The binder covers a surface of the S1 motif domain of Yersinia pestis exoribonuclease 2 that is built mostly from strands, with helical and loop residues alongside. Hydrophobic patches lie among charged side chains.

Target sequence: DTRFTAEIIDITRGGLRVRLLDNGAVAFIPAPFIHAVRDEVVCSQETGTVQIKGETVYSQSDKIEVRIAEVRMETRNVIARPV

The binder is an antibody Fv that starts as: VH: QVQLVQSGAEVKKPGSSVKVSCKASGYTFTSLYISWVRQAPGQGLEYLGYIAFNSGDTNYNDKFKGRVTITADKSTSTAYMELSSLRSEDTAVYYCARSPSPWGSGLFSVWGQGTMVTVSS VL: DVVMTQSPLSLPVTLGQPASISCRSSQSLLDSSGNTYLYWFQQRPGQSPRRLIYKVSNRSSGVPDRFSGSGSGTDFTLKISRVEAEDVGVYYCMQNTHTPPTFGQGTKLEIK

Modelled complex:
């Protein structure tokens, strides 16, 4: 339930890598967590953008508010979700 | 497809409060912010604050802190802005606008039609 | 608060001719990540604002390519290559690099 400000550091077809500004931790936001209708969301590394139904909603380096959804201790993977 | 529909015009006396609604329809993002901006007659635009629709978290422009309250009702997809202790200089059209984030590429991508609030003695 | 200063405040233009609107900020709008959150909005008479340009130079969906944005740091420009009758209205720049977001005072574009 704690909100974190992050910066989008990489955009891939599967989702976004973000860095939490407060502590430098890296988290991943899966594309389905961005928009429920998967075929309406396009995450493009080539353009550095996320589009929903053709509208750019995020770009590389944009700030984004997130909440932590899951922490996998074995791999140190942090999964986040947009607020 | 995405629309923000606001409540109708209001005429208020000084010292009272007004509450304007903003109903979102069409497709919504999993992250949705509703921001409020006002425009006095013949003048420019002034930011009031936002609410993160799903969490209820708010942020207010310090100039209005203490007089403005922004809330949301997720079950009706409606945000509300309440301005208290009204003065004549609060006469303005009040707009809501939506964003997937309080910053960045999606900011203020869709606007409501505006609600005229007139404060007169 | 960051002050956004537009010029001119009134811009009469002959139909079909270019138009240019300047916006200057009191502080640099370049953030530490290399982003510049400078936006342009159009407000036609009697209508709500409509976002034209986000992040200096990117056109919003449905905005004709005769609109373009440019600039950096503290100096920004909106250009309309050939003004059409539907372009009448007030144009606002806005910054959101610094809290709170702040708008310029507006430029009223008219057909003379």

All structures and outcomes here come from computation rather than experiment. Numbering runs sequentially along each chain and follows no antibody scheme. Each trial alters the working design, meaning the best so far, and is compared with it.

## Trial 1

What is the verdict on heavy-chain Y33R and R98N with light-chain N35S?

Prediction: Strongly detrimental. In the starting design, heavy-chain Tyr33 rests against target Glu65, heavy-chain Arg98 grazes target Glu55, and light-chain Asn35 hydrogen-bonds to the backbone of target Ser61. The variant cannot be placed reliably on the target, so the cause is unresolved.

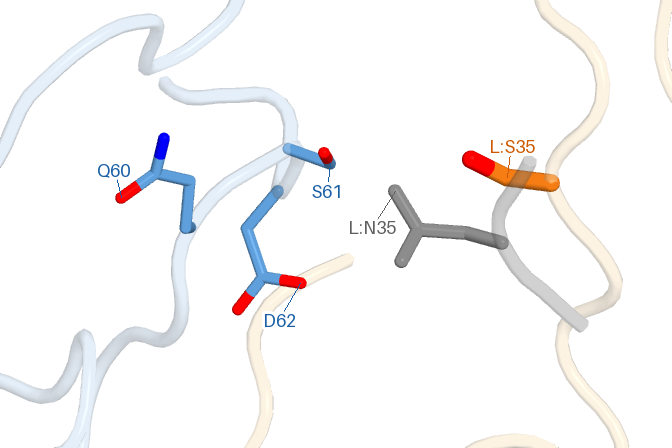
Light-chain N35S near target Gln60, Ser61 and Asp62, with the old side chain gray, the new one orange and target residues blue. These views use one predicted model apiece and draw its polar contacts as dashes; only those that persist from model to model count as bonds in the text.

## Trial 2

Should heavy-chain S105L with light-chain Y37K weaken binding?

Prediction: Yes, severely. Heavy-chain Ser105, in CDR-H3, lies against target Tyr58 and hydrogen-bonds to target Ser59 and Asp62, while light-chain Tyr37 bonds to the backbone of target Lys63. Leucine lacks serine's hydroxyl, a plausible cost, but no dependable structure emerges to confirm it.

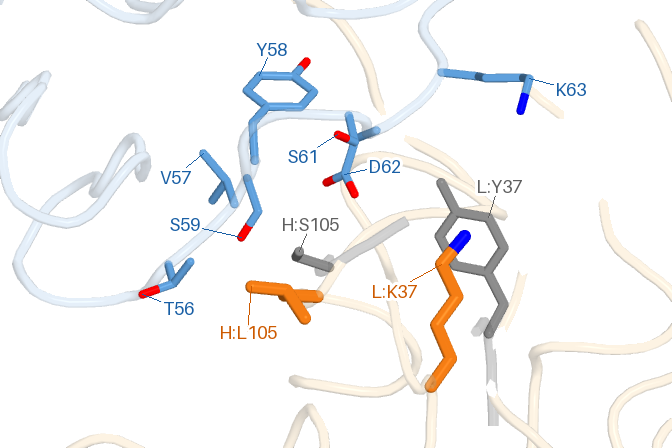
Heavy-chain S105L and light-chain Y37K near target Tyr58, Ser59, Asp62 and Lys63.

## Trial 3

Do heavy-chain P100Y, S101T and W103F help, hurt or make no difference?

Prediction: Little difference. As the binder shifts, its Tyr100 reaches target Ile52 and Glu55, and its Thr101 meets target Tyr58. Its smaller Phe103 keeps target Glu65 but loses Thr5 and Lys63. Gains and losses may cancel, and nothing is carried forward.

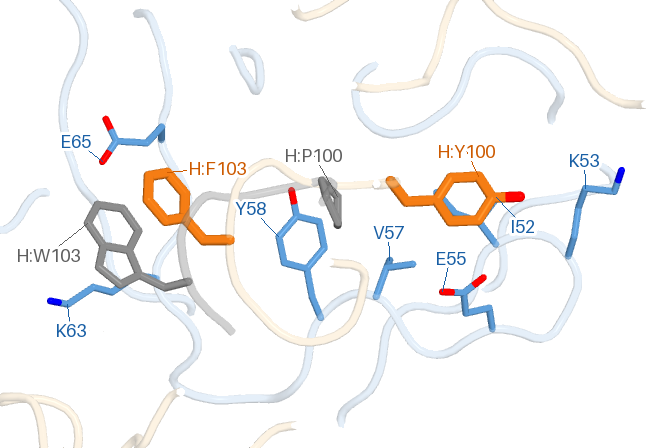
Heavy-chain P100Y and W103F near target Ile52, Glu55, Val57 and Glu65.

## Trial 4

How do heavy-chain F29L and S105K affect binding?

Prediction: Very unfavourably. Leucine removes the ring that covers target Ile52 and Val57, and lysine replaces the compact serine bonded to target Ser59 and Asp62. Without a trustworthy model of the complex, either could be responsible.

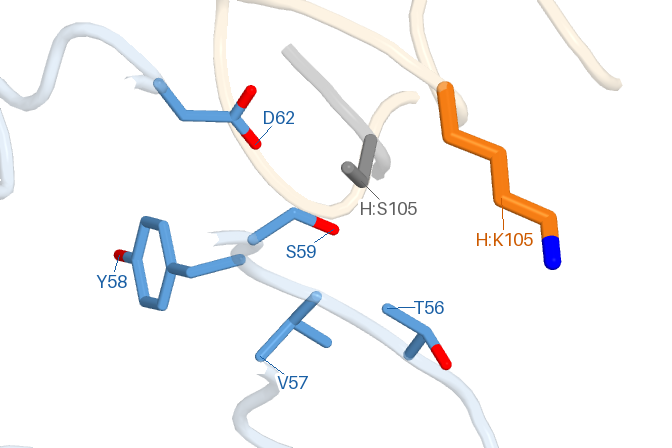
Heavy-chain S105K near target Tyr58, Ser59 and Asp62.

## Trial 5

What is the verdict on heavy-chain Y27D, A52W and S105H?

Prediction: Strongly detrimental. Beforehand, heavy-chain Tyr27 touches target Lys53, and heavy-chain Ala52 has no stable partner. The variant's placement is uncertain. Leucine, lysine and histidine at heavy-chain 105 all accompany large losses, suggesting a need for a small polar residue, though none is tested alone.

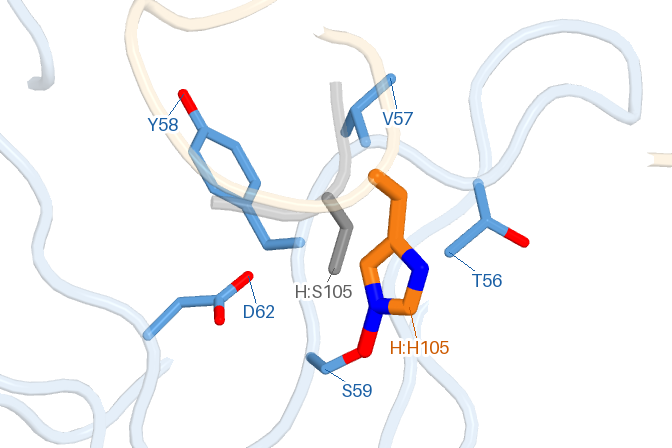
Heavy-chain S105H near target Tyr58, Ser59 and Asp62.

## Trial 6

Should heavy-chain T30S with W103F bind worse than the working design?

Prediction: No, about the same. Heavy-chain Thr30 bonds to the backbone of target Phe33 and Ile34, whereas serine bonds to that of target Ala36. Heavy-chain Phe103 retains tryptophan's contacts with target Thr5, Lys63 and Glu65. These conservative substitutions seem tolerated, but are not kept.

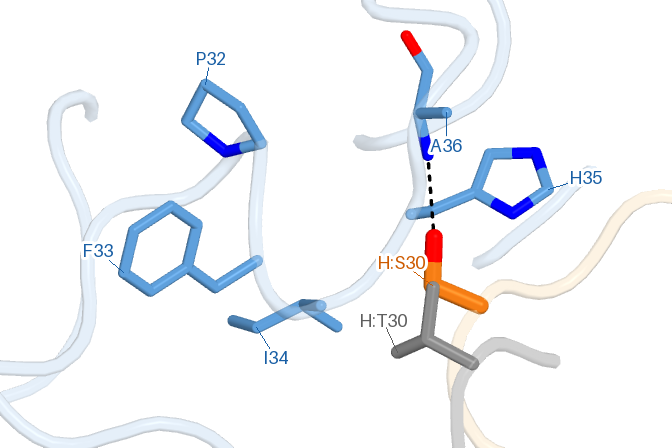
Heavy-chain T30S near target Phe33, Ile34 and Ala36.

## Trial 7

Does heavy-chain P100Y with light-chain S60A help, hurt or change nothing?

Prediction: It helps slightly, and both substitutions enter the working design. Heavy-chain Pro100 touches target Val57 and Tyr58. Tyrosine spreads across target Ile52, Glu55 and Val57, and its backbone bonds to target Tyr58. Light-chain 60 has no lasting contact either way, so the ring's broader coverage is the likelier explanation.

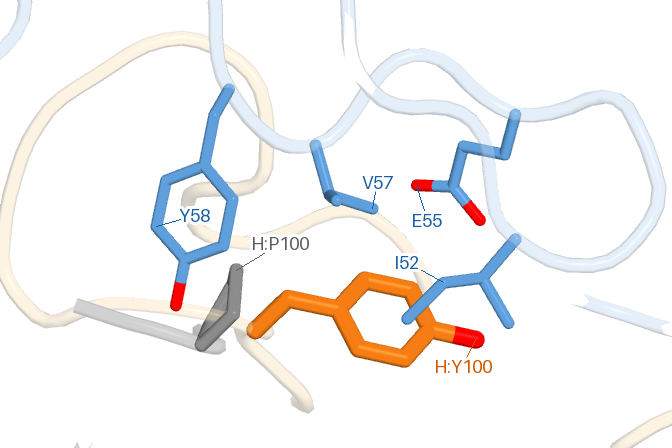
Heavy-chain P100Y near target Ile52, Glu55, Val57 and Tyr58.

## Trial 8

What effect does heavy-chain S109N with light-chain Y37K have?

Prediction: Essentially none, and the working design stands. Heavy-chain Asn109 preserves serine's hydrogen bond to target Glu55. Light-chain Lys37 loses the bond to target Lys63 and puts a like charge beside it. That this is tolerated points toward heavy-chain S105L as the problem in trial 2.

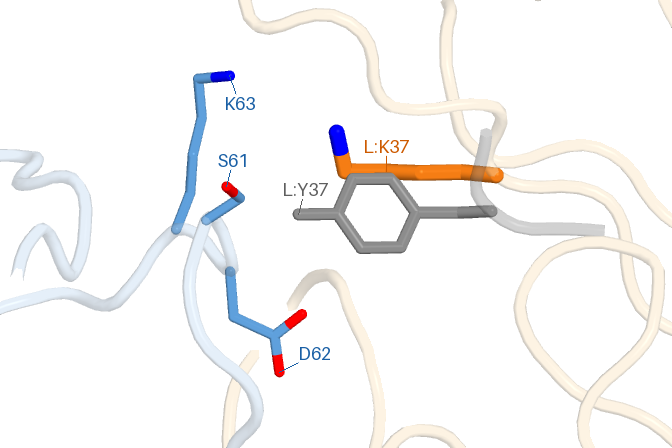
Light-chain Y37K near target Ser61, Asp62 and Lys63.

## Trial 9

What is the verdict on heavy-chain S31M and Y100F?

Prediction: Neutral, so neither is kept. Heavy-chain Met31 reaches target Ile34, Tyr58 and Pro82, where serine only skims the surface. Heavy-chain Phe100 keeps tyrosine's packing but loses the backbone bond to target Tyr58. Added hydrophobic contact brings no net gain here.

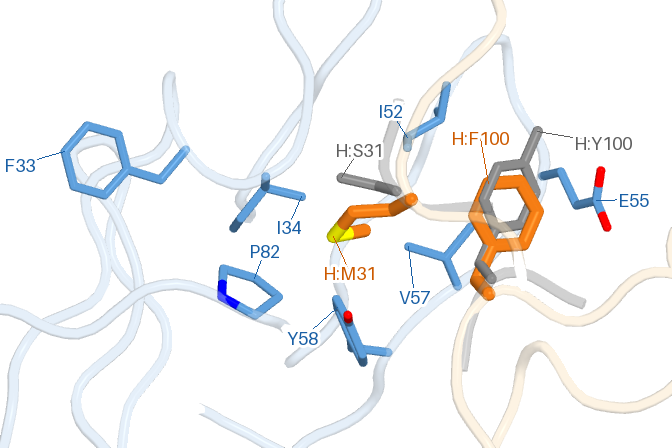
Heavy-chain Y100F and S31M near target Ile34, Ile52, Val57, Tyr58 and Pro82.

## Trial 10

Should heavy-chain W103K with light-chain Y37W weaken binding?

Prediction: Yes. Heavy-chain Trp103 spans target Thr5, Lys63 and Glu65, but lysine retains only Lys63, whose charge it shares. Light-chain Trp37 trades a hydrogen bond for packing against target Ser61 and Asp62, and the binder shifts. Lost aromatic coverage and repulsion may both contribute.

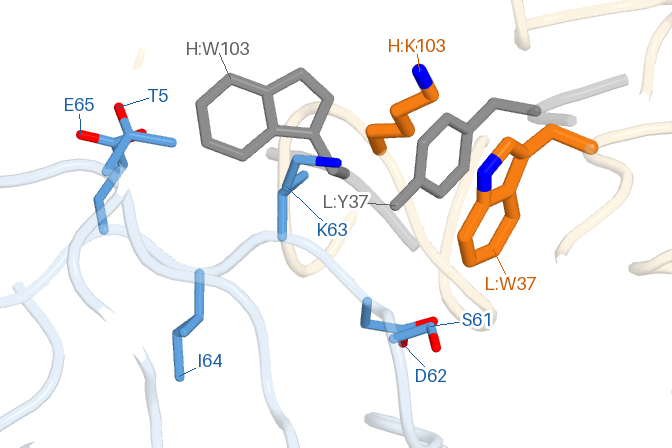
Heavy-chain W103K and light-chain Y37W near target Thr5, Asp62, Lys63 and Glu65.

## Trial 11

Are heavy-chain S101T and W103F together helpful, harmful or neutral?

Prediction: Neutral, leaving the working design unchanged. Threonine lies against target Tyr58 as serine does. Phenylalanine loses target Thr5 but still covers Lys63 and Glu65, and light-chain Asp31 gains a salt bridge to target Lys63. A smaller ring appears adequate.

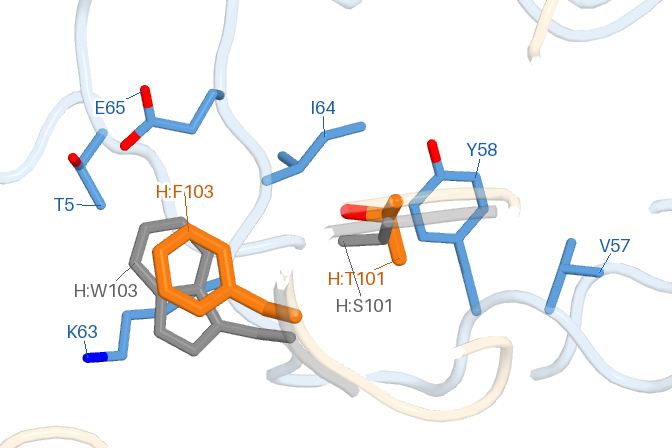
Heavy-chain W103F and S101T near target Thr5, Tyr58, Lys63 and Glu65.

## Trial 12

How does heavy-chain T58Y with light-chain S33N affect binding?

Prediction: Binding is about unaltered, and neither is kept. Heavy-chain Thr58 only brushes target Arg3, and tyrosine finds no regular partner. Light-chain Asn33 stays against target Glu7 without serine's hydrogen bond, suggesting that this bond is dispensable.

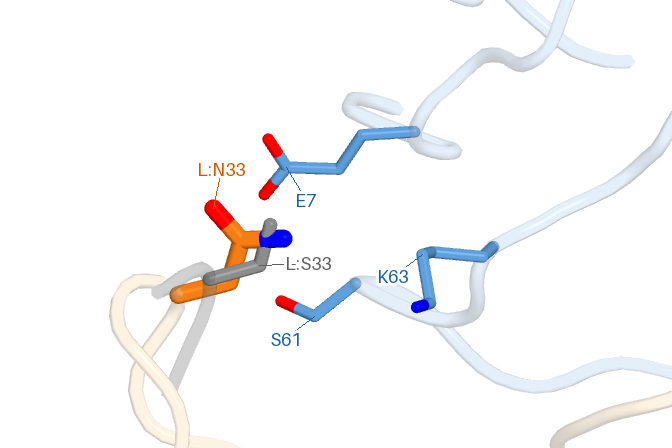
Light-chain S33N near target Glu7, Ser61 and Lys63.

## Trial 13

What is the verdict on heavy-chain S31W with light-chain S33K?

Prediction: Detrimental. Heavy-chain Trp31 gains backbone partners at target Phe33 and Ile34 and covers target Arg81 through Val83. Light-chain Lys33 touches target Glu7 and Leu21 but loses serine's hydrogen bond. Elsewhere, light-chain Arg51 loses its salt bridge to target Glu55, and some packing on target Thr5 and Thr56 disappears, perhaps outweighing the local gains.

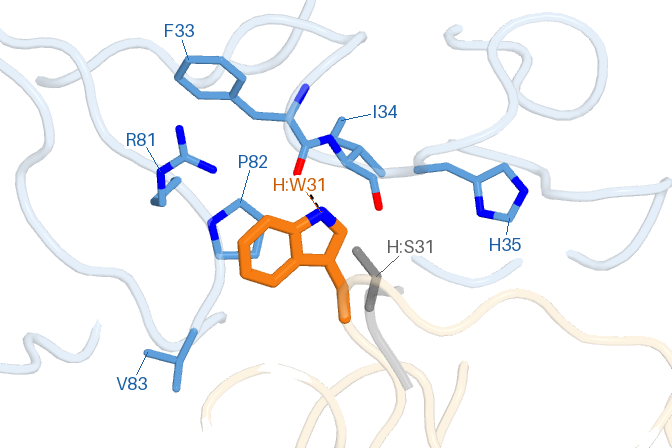
Heavy-chain S31W near target Phe33, Ile34, Arg81, Pro82 and Val83.

## Trial 14

Should heavy-chain W103F with light-chain D31S bind worse than the working design?

Prediction: Yes, worse. Phenylalanine covers target Lys63 and Glu65 as in the neutral trial 11, but light-chain Ser31 cannot form the salt bridge to target Lys63 that aspartate makes there. Losing that negative charge is therefore the likelier cause.

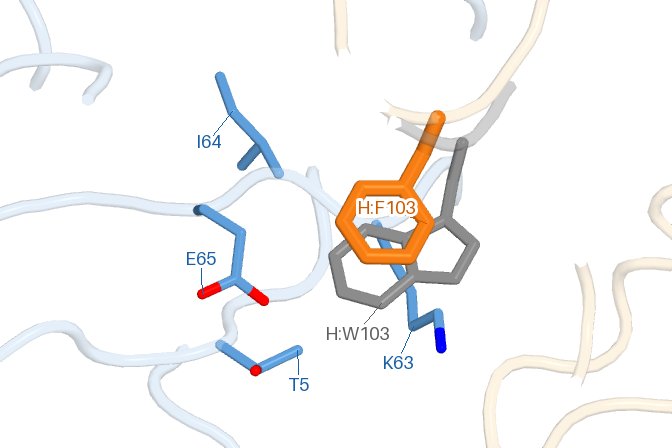
Heavy-chain W103F near target Thr5, Lys63 and Glu65.

## Trial 15

Does heavy-chain Y50Q with light-chain Y54Q help, hurt or change nothing?

Prediction: It hurts. Heavy-chain 50 loses its glancing contact with target Arg3. Light-chain 54, a framework position, exchanges packing against target Thr56 for a hydrogen bond to its backbone. Heavy-chain Ser105 also lets go of target Tyr58 and Ser59, so the rings may help position CDR-H3.

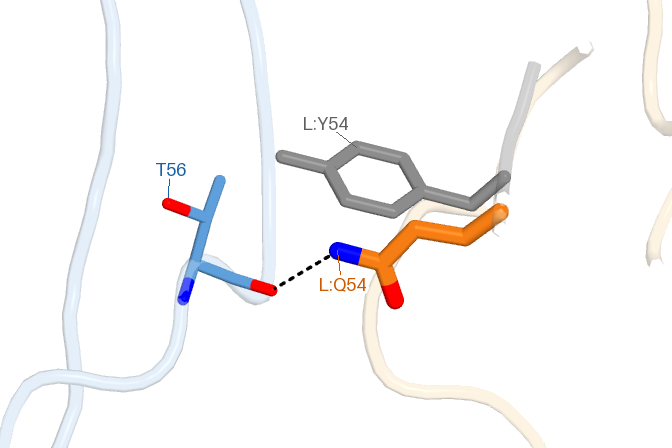
Light-chain Y54Q near target Thr56.

## Trial 16

What effect do heavy-chain A52L and Y100F with light-chain Y37D have?

Prediction: A favourable one, and all three join the working design. Heavy-chain Leu52 offers target Val83 a larger hydrophobic partner than alanine, while heavy-chain Phe100 keeps target Glu55 and Val57 but loses Ile52 and Tyr58. Light-chain Asp37 gives up the bond to the backbone of target Lys63. Heavy-chain Ser101 now bonds there, and light-chain Asp31 forms a salt bridge with the same lysine. Either the packing or this rearrangement could explain the gain.

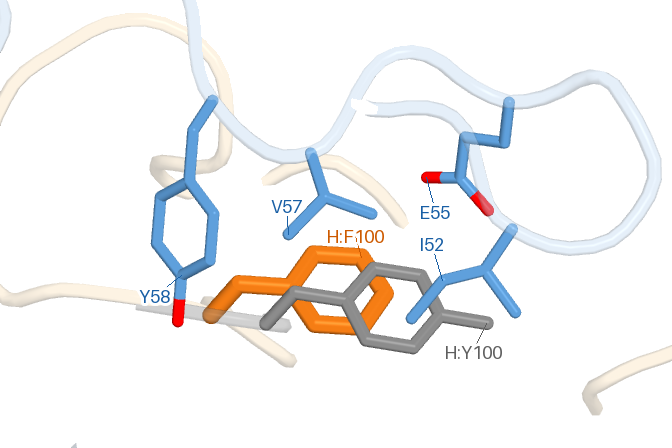
Heavy-chain Y100F near target Ile52, Glu55, Val57 and Tyr58.

## Trial 17

What is the verdict on heavy-chain N54R and F100Y?

Prediction: Slightly beneficial, and both are carried forward. Unlike asparagine, the long heavy-chain Arg54 hydrogen-bonds to the backbone of target Val83, despite the nearby positive charge of target Arg81. Heavy-chain Tyr100 adds a hydrogen bond to target Glu55, which loses its salt bridge with heavy-chain Arg98. These trade-offs may explain the small margin.

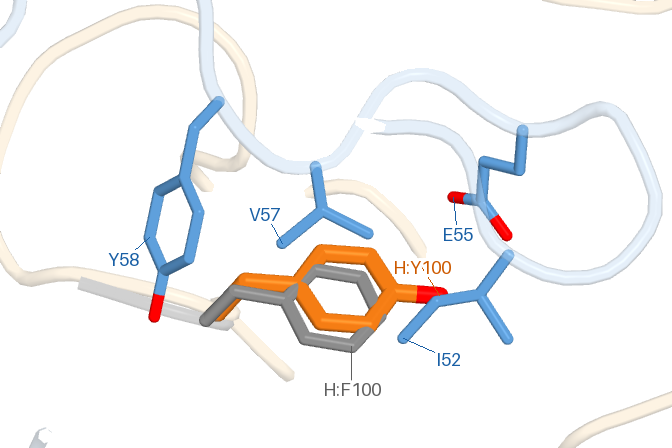
Heavy-chain F100Y near target Glu55 and Val57.

## Trial 18

Should heavy-chain P102I and W103F with light-chain D37Y weaken binding?

Prediction: No, it stays about the same, and none is kept. Heavy-chain Ile102 gains contact with target Glu65, while heavy-chain Phe103 loses target Ile64. Light-chain Tyr37 takes back the bond to the backbone of target Lys63 from heavy-chain Ser101. The exchanges seem to balance.

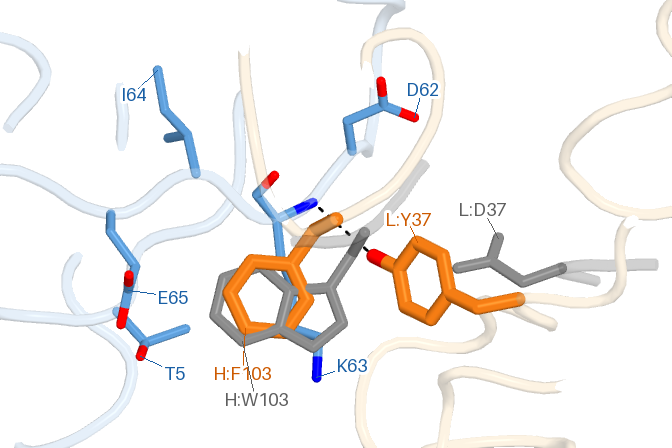
Heavy-chain W103F and light-chain D37Y near target Thr5, Lys63, Ile64 and Glu65.

## Trial 19

Is heavy-chain W103F with light-chain D37Y and N96G helpful, harmful or neutral?

Prediction: Very harmful. Heavy-chain Phe103 loses target Thr5 and Ile64, light-chain Tyr37 bonds to target Asp62, and heavy-chain Ser101 releases target Lys63. The first two substitutions are tolerated in trial 18, alongside P102I, so suspicion falls on N96G. Light-chain 96 has no stable target contact to explain this, although glycine might loosen CDR-L3.

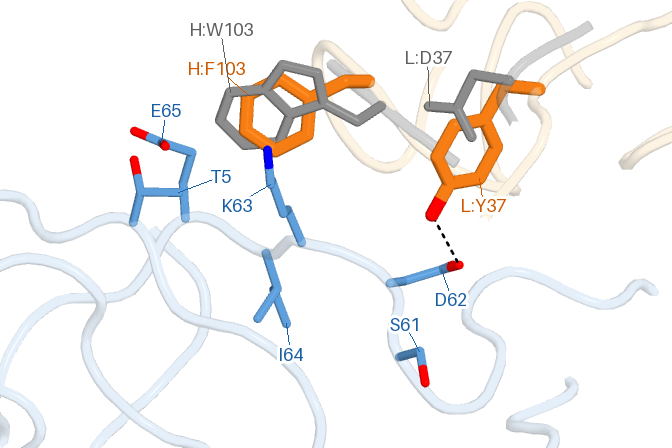
Heavy-chain W103F and light-chain D37Y near target Thr5, Asp62, Lys63 and Glu65.

## The best design

The best design comes from trial 17 and carries heavy-chain A52L, N54R and P100Y with light-chain Y37D and S60A. It is predicted to bind far better than the start, with moderate confidence in the modelled interface.

Its sequence is: VH: QVQLVQSGAEVKKPGSSVKVSCKASGYTFTSLYISWVRQAPGQGLEYLGYILFRSGDTNYNDKFKGRVTITADKSTSTAYMELSSLRSEDTAVYYCARSYSPWGSGLFSVWGQGTMVTVSS VL: DVVMTQSPLSLPVTLGQPASISCRSSQSLLDSSGNTDLYWFQQRPGQSPRRLIYKVSNRASGVPDRFSGSGSGTDFTLKISRVEAEDVGVYYCMQNTHTPPTFGQGTKLEIK

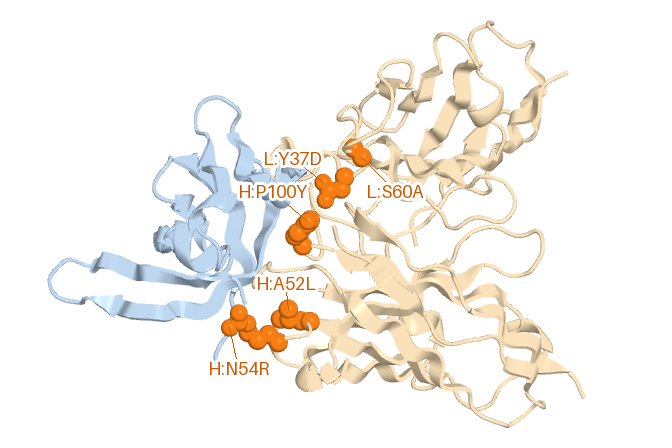
The final complex, with the target pale blue, the binder pale orange and side chains that differ from the start as orange spheres.

The predictions favour an interface centred on CDR-H3: an aromatic ring at heavy-chain 100 over target Glu55 and Val57, tryptophan or phenylalanine at heavy-chain 103 across target Lys63 and Glu65, and a small serine at heavy-chain 105 bonding to target Ser59 and Asp62. Around this core, they favour heavy-chain Leu52 and Arg54 beside target Val83, and retain charge pairs between heavy-chain Asp57 and target Arg3 and between light-chain Lys55 and target Asp62.

Because the substitutions come in groups, what to avoid is inferred. The predictions argue against bulk at heavy-chain 105, lysine at heavy-chain 103, glycine at light-chain 96, loss of the charge at light-chain Asp31, and removing the tyrosines at heavy-chain 50 and light-chain 54 together. They favour preserving the core over adding contact at its edge.